A tryptophan stands out on the target, a bacterial nucleotidyltransferase domain-containing protein, in a site it shares with aspartates, lysines, leucines and a histidine.

Target sequence: MNKKMDNGLSKQQLEIIREILAPFADRIDRVDLFGSRAQGTHRPNSDIDLVLRGDIDKKATDRLWTLFAESSLALKVDVLAYAQITKAALKKHIDLVSVPLFTKADLIHDKSGRNSDIRPDSGSLGLD

Starting minibinder: SLMAEVEELAAEENDPEDRILARVFRELFAPLDAALGGGDPAVRRMHEYRTEIAREFLRELVAGREERRRRAAQ

Backbone model:
Amino acid sequence: MNKKMDNGLSKQQLEIIREILAPFADRIDRVDLFGSRAQGTHRPNSDIDLVLRGDIDKKATDRLWTLFAESSLALKVDVLAYAQITKAALKKHIDLVSVPLFTKADLIHDKSGRNSDIRPDSGSLGLD
Amino acid sequence: SLMAEVEELAAEENDPEDRILARVFRELFAPLDAALGGGDPAVRRMHEYRTEIAREFLRELVAGREERRRRAAQ
Repeated sequence: MNKKMDNGLSKQQLEIIREILAPFADRIDRVDLFGSRAQGTHRPNSDIDLVLRGDIDKKATDRLWTLFAESSLALKVDVLAYAQITKAALKKHIDLVSVPLFTKADLIHDKSGRNSDIRPDSGSLGLD
Repeated sequence: SLMAEVEELAAEENDPEDRILARVFRELFAPLDAALGGGDPAVRRMHEYRTEIAREFLRELVAGREERRRRAAQ
């Protein structure tokens, strides 16, 4: 449970990741890391390997690949939906090594307070 | 080696999952190979487990190659 193995992502990098994922929060139950950053074997330039738990379709993951590629992260981001993974060995690796990164609440969290352009109070506020 | 076979087949498939998995295994095995000389049982057990997963991955790559050959024979 400790911070013995740190994922090497700065606060700024984590915030960029969260912001890119936030529009999809209604479909995401949890975001986990896998790969070298989840195991503490990463280098500073290692890829960021994300797996999304929840009901995320291919269209959403394709869009996320594009958004991460266009982001200011300057690192390659691999984003997979767990339910869509077809290779059993990849699922086994993820099951063994994955560590939590964000909860759904973290993606919905409004750090800047009230934001009048999110008038979807009927649909997005804490209810899925 | 097992990892060399995995890399070769993964490159041939050009499947994002295969490429990610091959990279992940390369990154995992390099530190474990270096540590195996120390005789640490925990390191040895982790290496054996990861080798088992890599064999399963290779099996899946071989199956995919056979499916492609079946389709080409139609």

The binder meets this site with its second and third helices, and every swap below is in the binder. All structures and binding effects are computed rather than measured, so they may be mistaken.

## Positions 23 and 27

What follows from R to P at position 23 and E to L at position 27?

Prediction: The mutant is expected to be a weaker binder than the start. In the starting second helix, R23 forms salt bridges with target D47, D49 and D78, while E27 rests against target S36. The mutant cannot be placed reliably, but proline removes the positive charge and probably disturbs the helix.

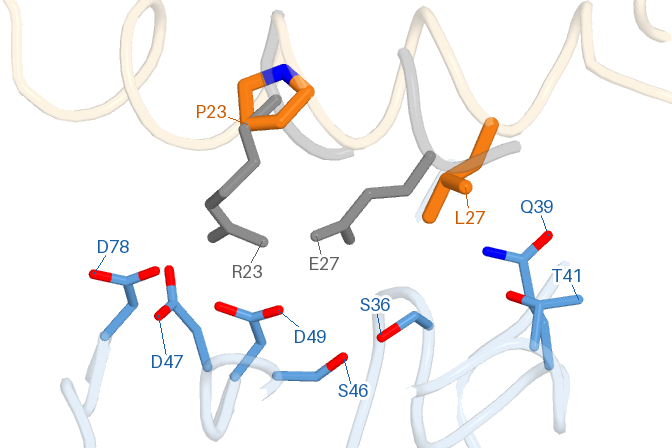
R to P at position 23 and E to L at position 27 near target S36, D47, D49 and D78, with old side chains gray, new ones orange and target residues blue. Each close-up shows one of several predicted models, with close polar atoms joined by dashes; a bond that most other predictions lack is treated as absent in the text.

## Positions 23 and 49

How do R to H at position 23 and Y to F at position 49 fare?

Prediction: They come out about level with the start. H23 trades arginine's salt bridges for a hydrogen bond to target D47, and F49, in the third helix, still touches target L96. New contacts from binder L21 to target H93 and binder E27 to target S46 may compensate.

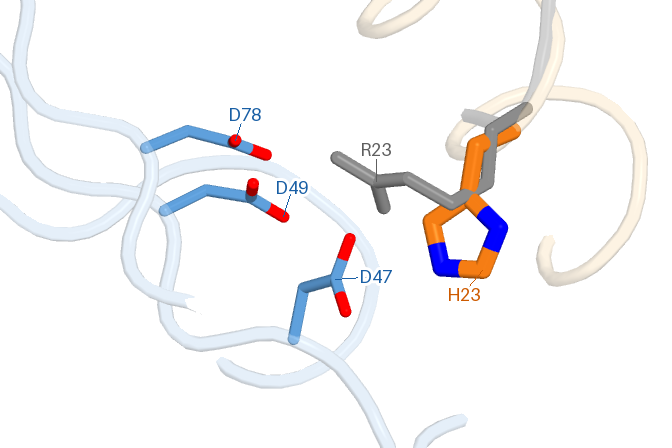
R to H at position 23 beside target D47, D49 and D78.

## Positions 49, 53 and 60

What if the third helix takes Y to L at position 49, I to V at position 53 and E to Y at position 60?

Prediction: Modelled affinity hardly moves. The smaller L49 and V53 let go of target L96, and Y60 leans on target K87 instead of hydrogen bonding to the backbone of A88. The old contacts appear dispensable here.

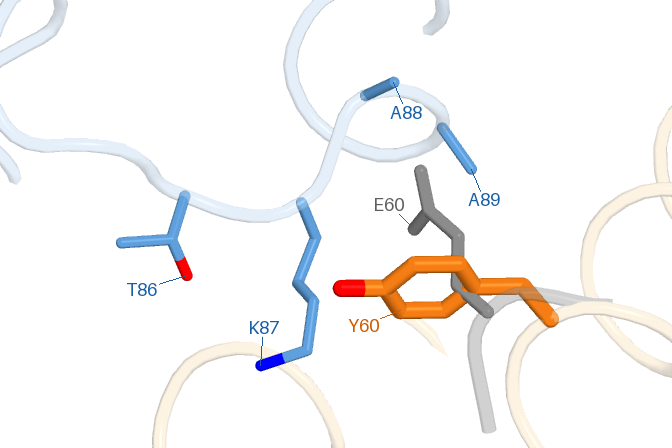
E to Y at position 60 with target T86 through A89.

## Position 47

Does H to Y at position 47 matter?

Prediction: The score is much the same. Neither ring makes lasting contact with the target from this spot on the third helix.

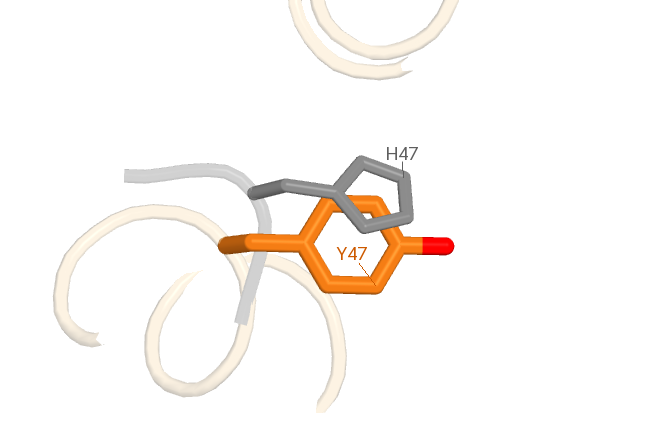
H to Y at position 47, with no target residue near enough to draw.

## Positions 17 and 56

What about E to Q at position 17 with E to A at position 56?

Prediction: Expected binding is similar. Q17, in the second helix, keeps the hydrogen bonds to target T86 and K87 and adds one to the backbone of Q84. That may offset the salt bridge to target K92, which the third helix loses with E56.

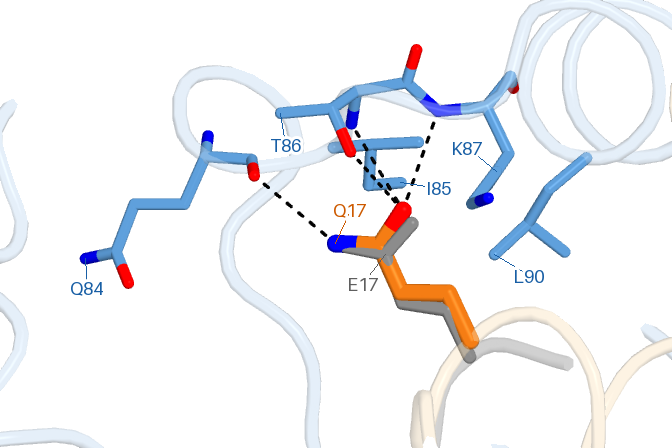
E to Q at position 17 against target Q84 through K87 and L90.

## Positions 20, 27 and 53

What comes of I to Y at position 20, E to L at position 27 and I to M at position 53?

Prediction: This mutant is predicted to bind more weakly. Binder I20 nestles among target F34, W65, D78 and L80, where tyrosine may be too bulky. However, the swaps facing target S36 and L96 could also contribute, and no trustworthy model of the new complex emerges.

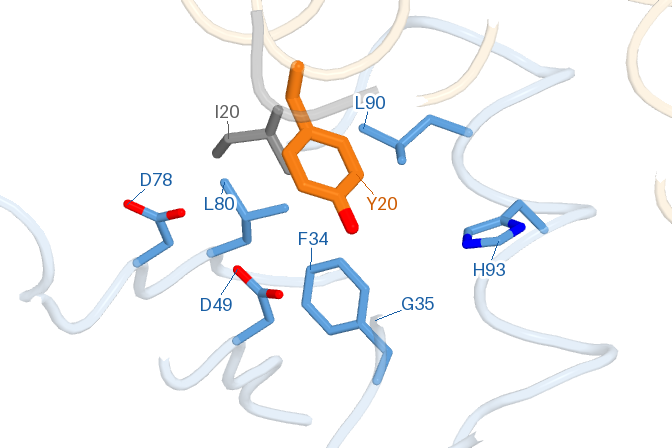
I to Y at position 20 near target F34, D78 and L80.

## Position 27

What does E to D at position 27 do?

Prediction: It roughly ties with the start, which remains the running best. The shorter acid no longer reaches target S36, suggesting that this contact is worth little.

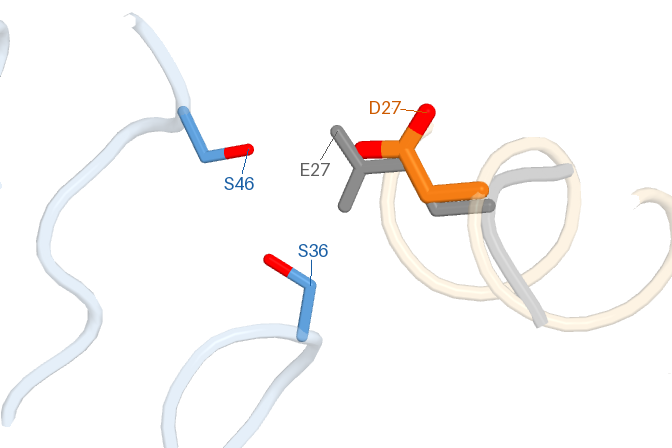
E to D at position 27 near target S36 and S46.

## Position 28

How does L to D at position 28 compare?

Prediction: The mutant comes out ahead in the prediction and becomes the running best. From the second helix, L28 only grazes target Q39, whereas D28 hydrogen bonds to it. A carboxylate plausibly suits that amide better than a hydrocarbon does. Binder R50 also settles against target L96.

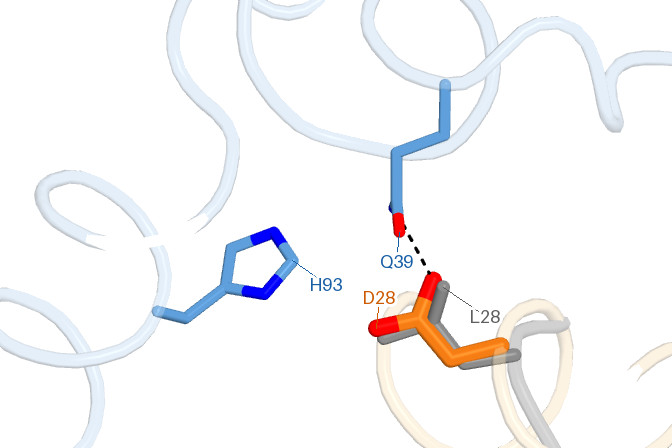
L to D at position 28 beside target Q39 and H93.

## Position 50

With D28 in place, what is the effect of R to I at position 50?

Prediction: Computed affinity holds about steady, and R50 stays. Isoleucine gives up the third helix's hydrogen bond to target Q39 but still touches target L96, so that bond seems optional.

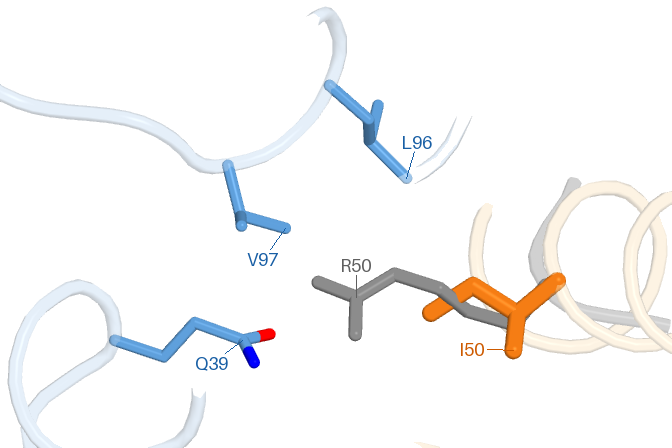
R to I at position 50 with target Q39, L96 and V97.

## Positions 25 and 49

Where do F to L at position 25 and Y to A at position 49 lead?

Prediction: Predicted affinity is far higher, and both swaps are carried forward. Neither aromatic residue holds the target consistently in the preceding running best, but L25 now meets target H93 and A49 meets target L96.

Binder L21 and I53 also reach H93, and V24 reaches target F34, although E60 loses its packing against target K87 and A88. Trimming the rings may let both helices seat more closely, but neither swap can be credited alone.

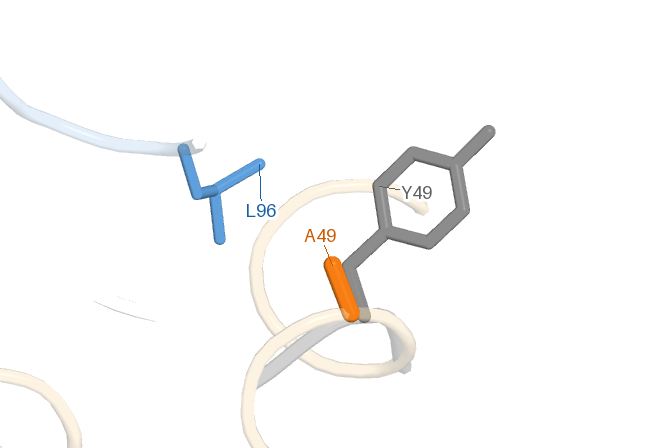
Y to A at position 49 beside target L96.

## Positions 18, 24 and 56

What happens with D to A at position 18, V to N at position 24 and E to L at position 56?

Prediction: The mutant is predicted to bind more tightly, making it the running best. L56 gives up the salt bridge to target K92 but lies against A88 as well as A89 and K92, whose methyl groups and long carbon chain may suit leucine.

A18 loses its salt bridge to target K87, while binder E13 gains one. N24 keeps valine's contact with target H93 but not with F34 or G35, and the new contacts of binder L25 and A49 fade. These mixed changes single out no one cause.

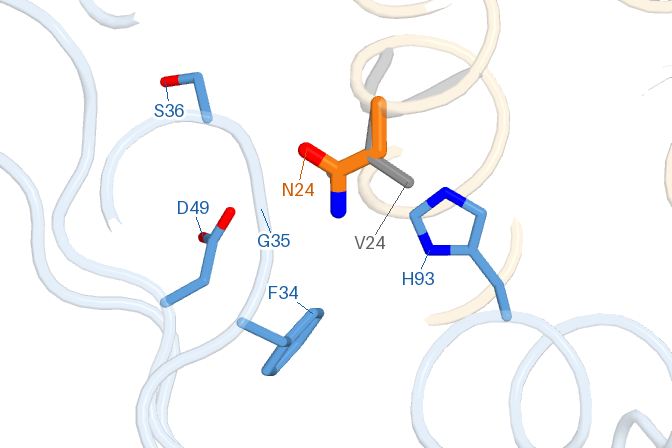
V to N at position 24 near target F34, G35 and H93.

## Positions 19 and 28

How does the design take R to W at position 19 and D to Y at position 28?

Prediction: It is inferior by the score. W19 loses the salt bridge to target D78, and Y28 replaces hydrogen bonds to target Q39 and H93 with packing against Q39 and V97. Binder R50 also loses its bond to Q39. These losses seem to outweigh new hydrogen bonds from binder N24 to target G35 and H93.

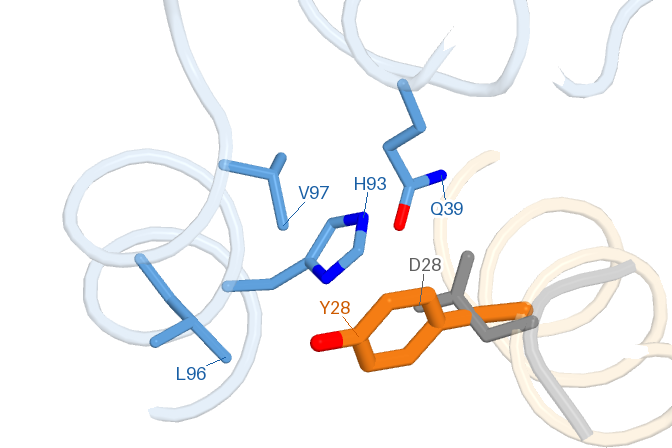
D to Y at position 28 among target Q39, H93, L96 and V97.

## Isoleucine at position 49

Does A to I at position 49 make a difference?

Prediction: Little changes in expected binding, so A49 stays. Alanine only brushes target L96, and isoleucine's fuller contact brings no evident benefit.

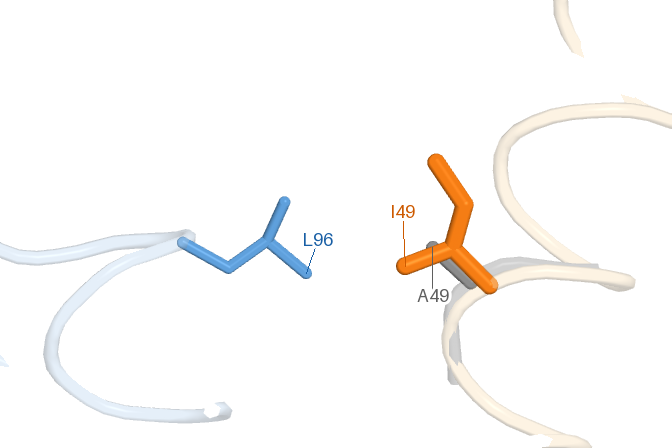
A to I at position 49 beside target L96.

## Positions 15, 23 and 60

What results from D to F at position 15, R to W at position 23 and E to V at position 60?

Prediction: The mutant falls far behind in the prediction. The swaps remove the charges that pair loop residue D15 with target K87 and R23 with the target's aspartates, along with the carboxylate that bonds E60 to the backbone of target A88 and A89. Losing so much polar anchoring is a likely cause, though the mutant's placement is too uncertain to read new contacts.

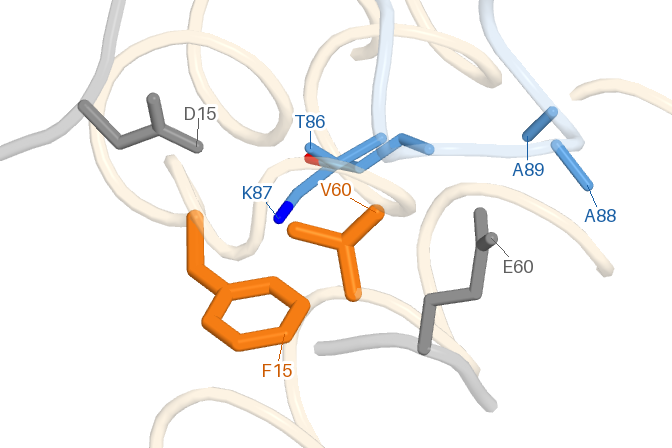
E to V at position 60 and D to F at position 15, overlaid on the earlier design's pose, with target T86 through A89.

## Leucine at position 49

And what of A to L at position 49?

Prediction: It is about even with the running best, which stands. Like isoleucine, leucine firms up the contact with target L96, which again seems to matter little.

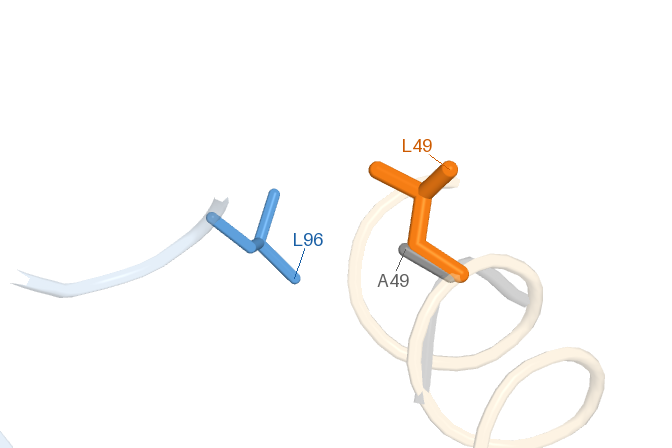
A to L at position 49 beside target L96.

## Positions 13 and 17

How do E to D at position 13 and E to L at position 17 perform?

Prediction: Modelled affinity is essentially unchanged, and neither swap is kept. D13, in the first helix, preserves the salt bridge to target K87. L17 drops the hydrogen bonds to target T86 and K87 and lies against L80 and L90. That nonpolar packing may compensate, even as binder D15 parts from K87 and binder I20 from L80.

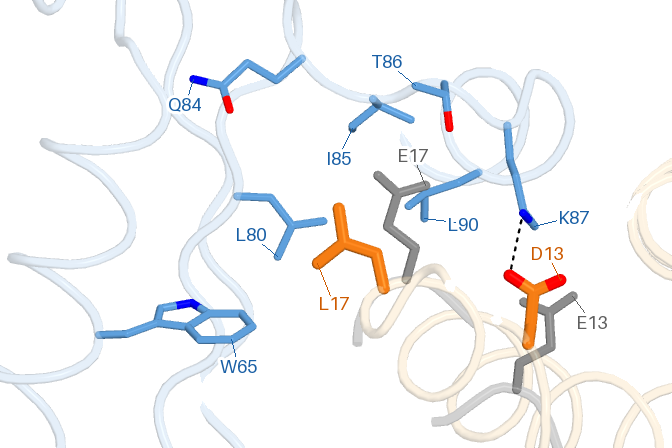
E to L at position 17 and E to D at position 13 near target L80, T86, K87 and L90.

## Position 21

What does L to F at position 21 bring?

Prediction: Predicted affinity is lower. Both side chains touch target A89, L90 and H93 from the second helix, so their contacts do not explain the drop. Binder N24 shifts from target H93 to F34, hinting that the larger ring nudges the helix.

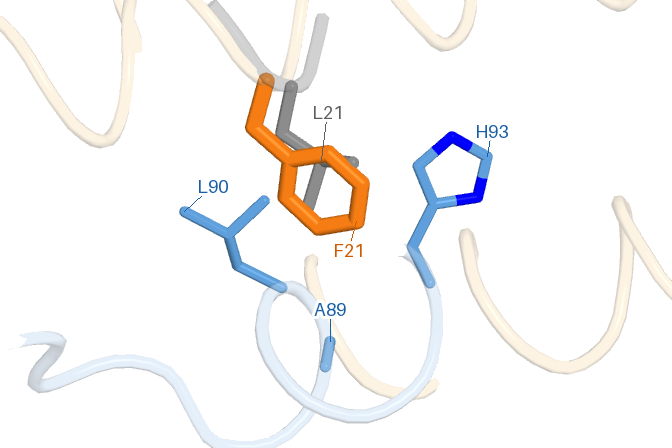
L to F at position 21 against target A89, L90 and H93.

## Positions 19 and 24

Where do R to H at position 19 and N to Y at position 24 leave the design?

Prediction: It is expected to be a far weaker binder. H19 loses the salt bridge to target D78. Y24 keeps target H93 and adds G35 and a hydrogen bond to Q39, but binder D28 loses its bond to H93 and binder R50 leaves target L96. Tyrosine may crowd this region, though the missing arginine could matter as much.

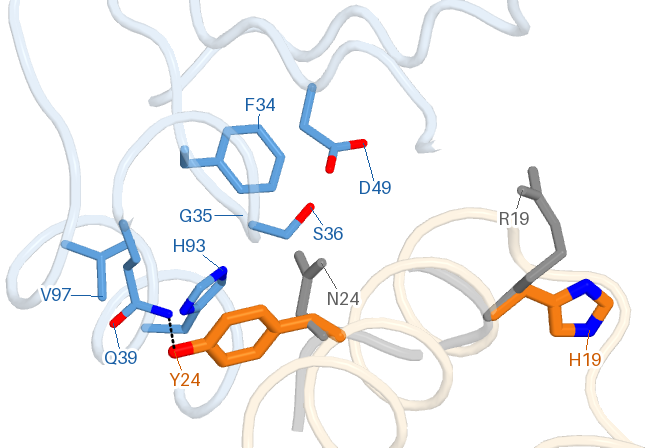
N to Y at position 24 and R to H at position 19 with target G35, Q39 and H93.

## What the target wants

The best design overall is the mutant with A18, N24 and L56, which inherits L25, D28 and A49. It is predicted to bind far more tightly than the start, through a confidently modelled interface.

Its sequence: SLMAEVEELAAEENDPEARILARNLREDFAPLDAALGGGDPAVRRMHEARTEIARLFLRELVAGREERRRRAAQ

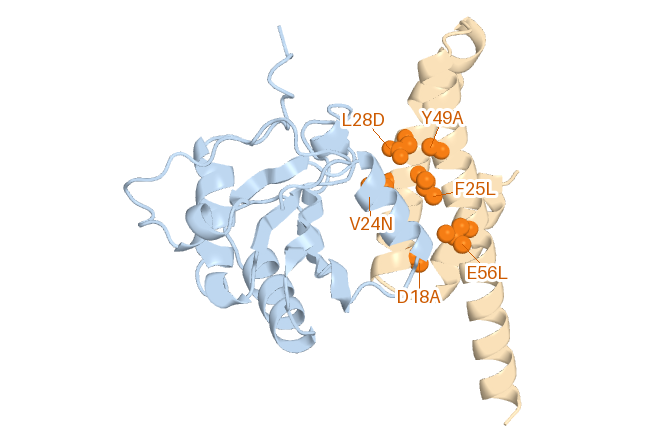
The whole final complex, with the target pale blue, the binder pale orange and side chains that differ from the start as orange spheres.

The predictions favor a second helix that carries most of the interface: aliphatic I20 against target F34, W65 and L80, leucine rather than phenylalanine at position 21, and a short hydrogen bond acceptor at position 28 facing target Q39 and H93. Binder R19 and R23 complement the target's aspartates. Both mutants lacking R19 fall behind, though each has another swap, while histidine at position 23 is tolerated in one pairing.

Toward target T86 through K92, the favored design offers acids at positions 13, 15, 17 and 60 and leucine at position 56, although mutants altered at positions 13, 17 and 60 can hold level. Binder positions 27, 47 and 50 also show latitude, and position 49 accepts alanine, isoleucine or leucine.

The predictions favor trimming the rings at positions 25 and 49 together. They discourage proline at position 23 and large aromatics at positions 19, 20, 21, 23, 24 and 28, although among these only position 21 is tested in isolation.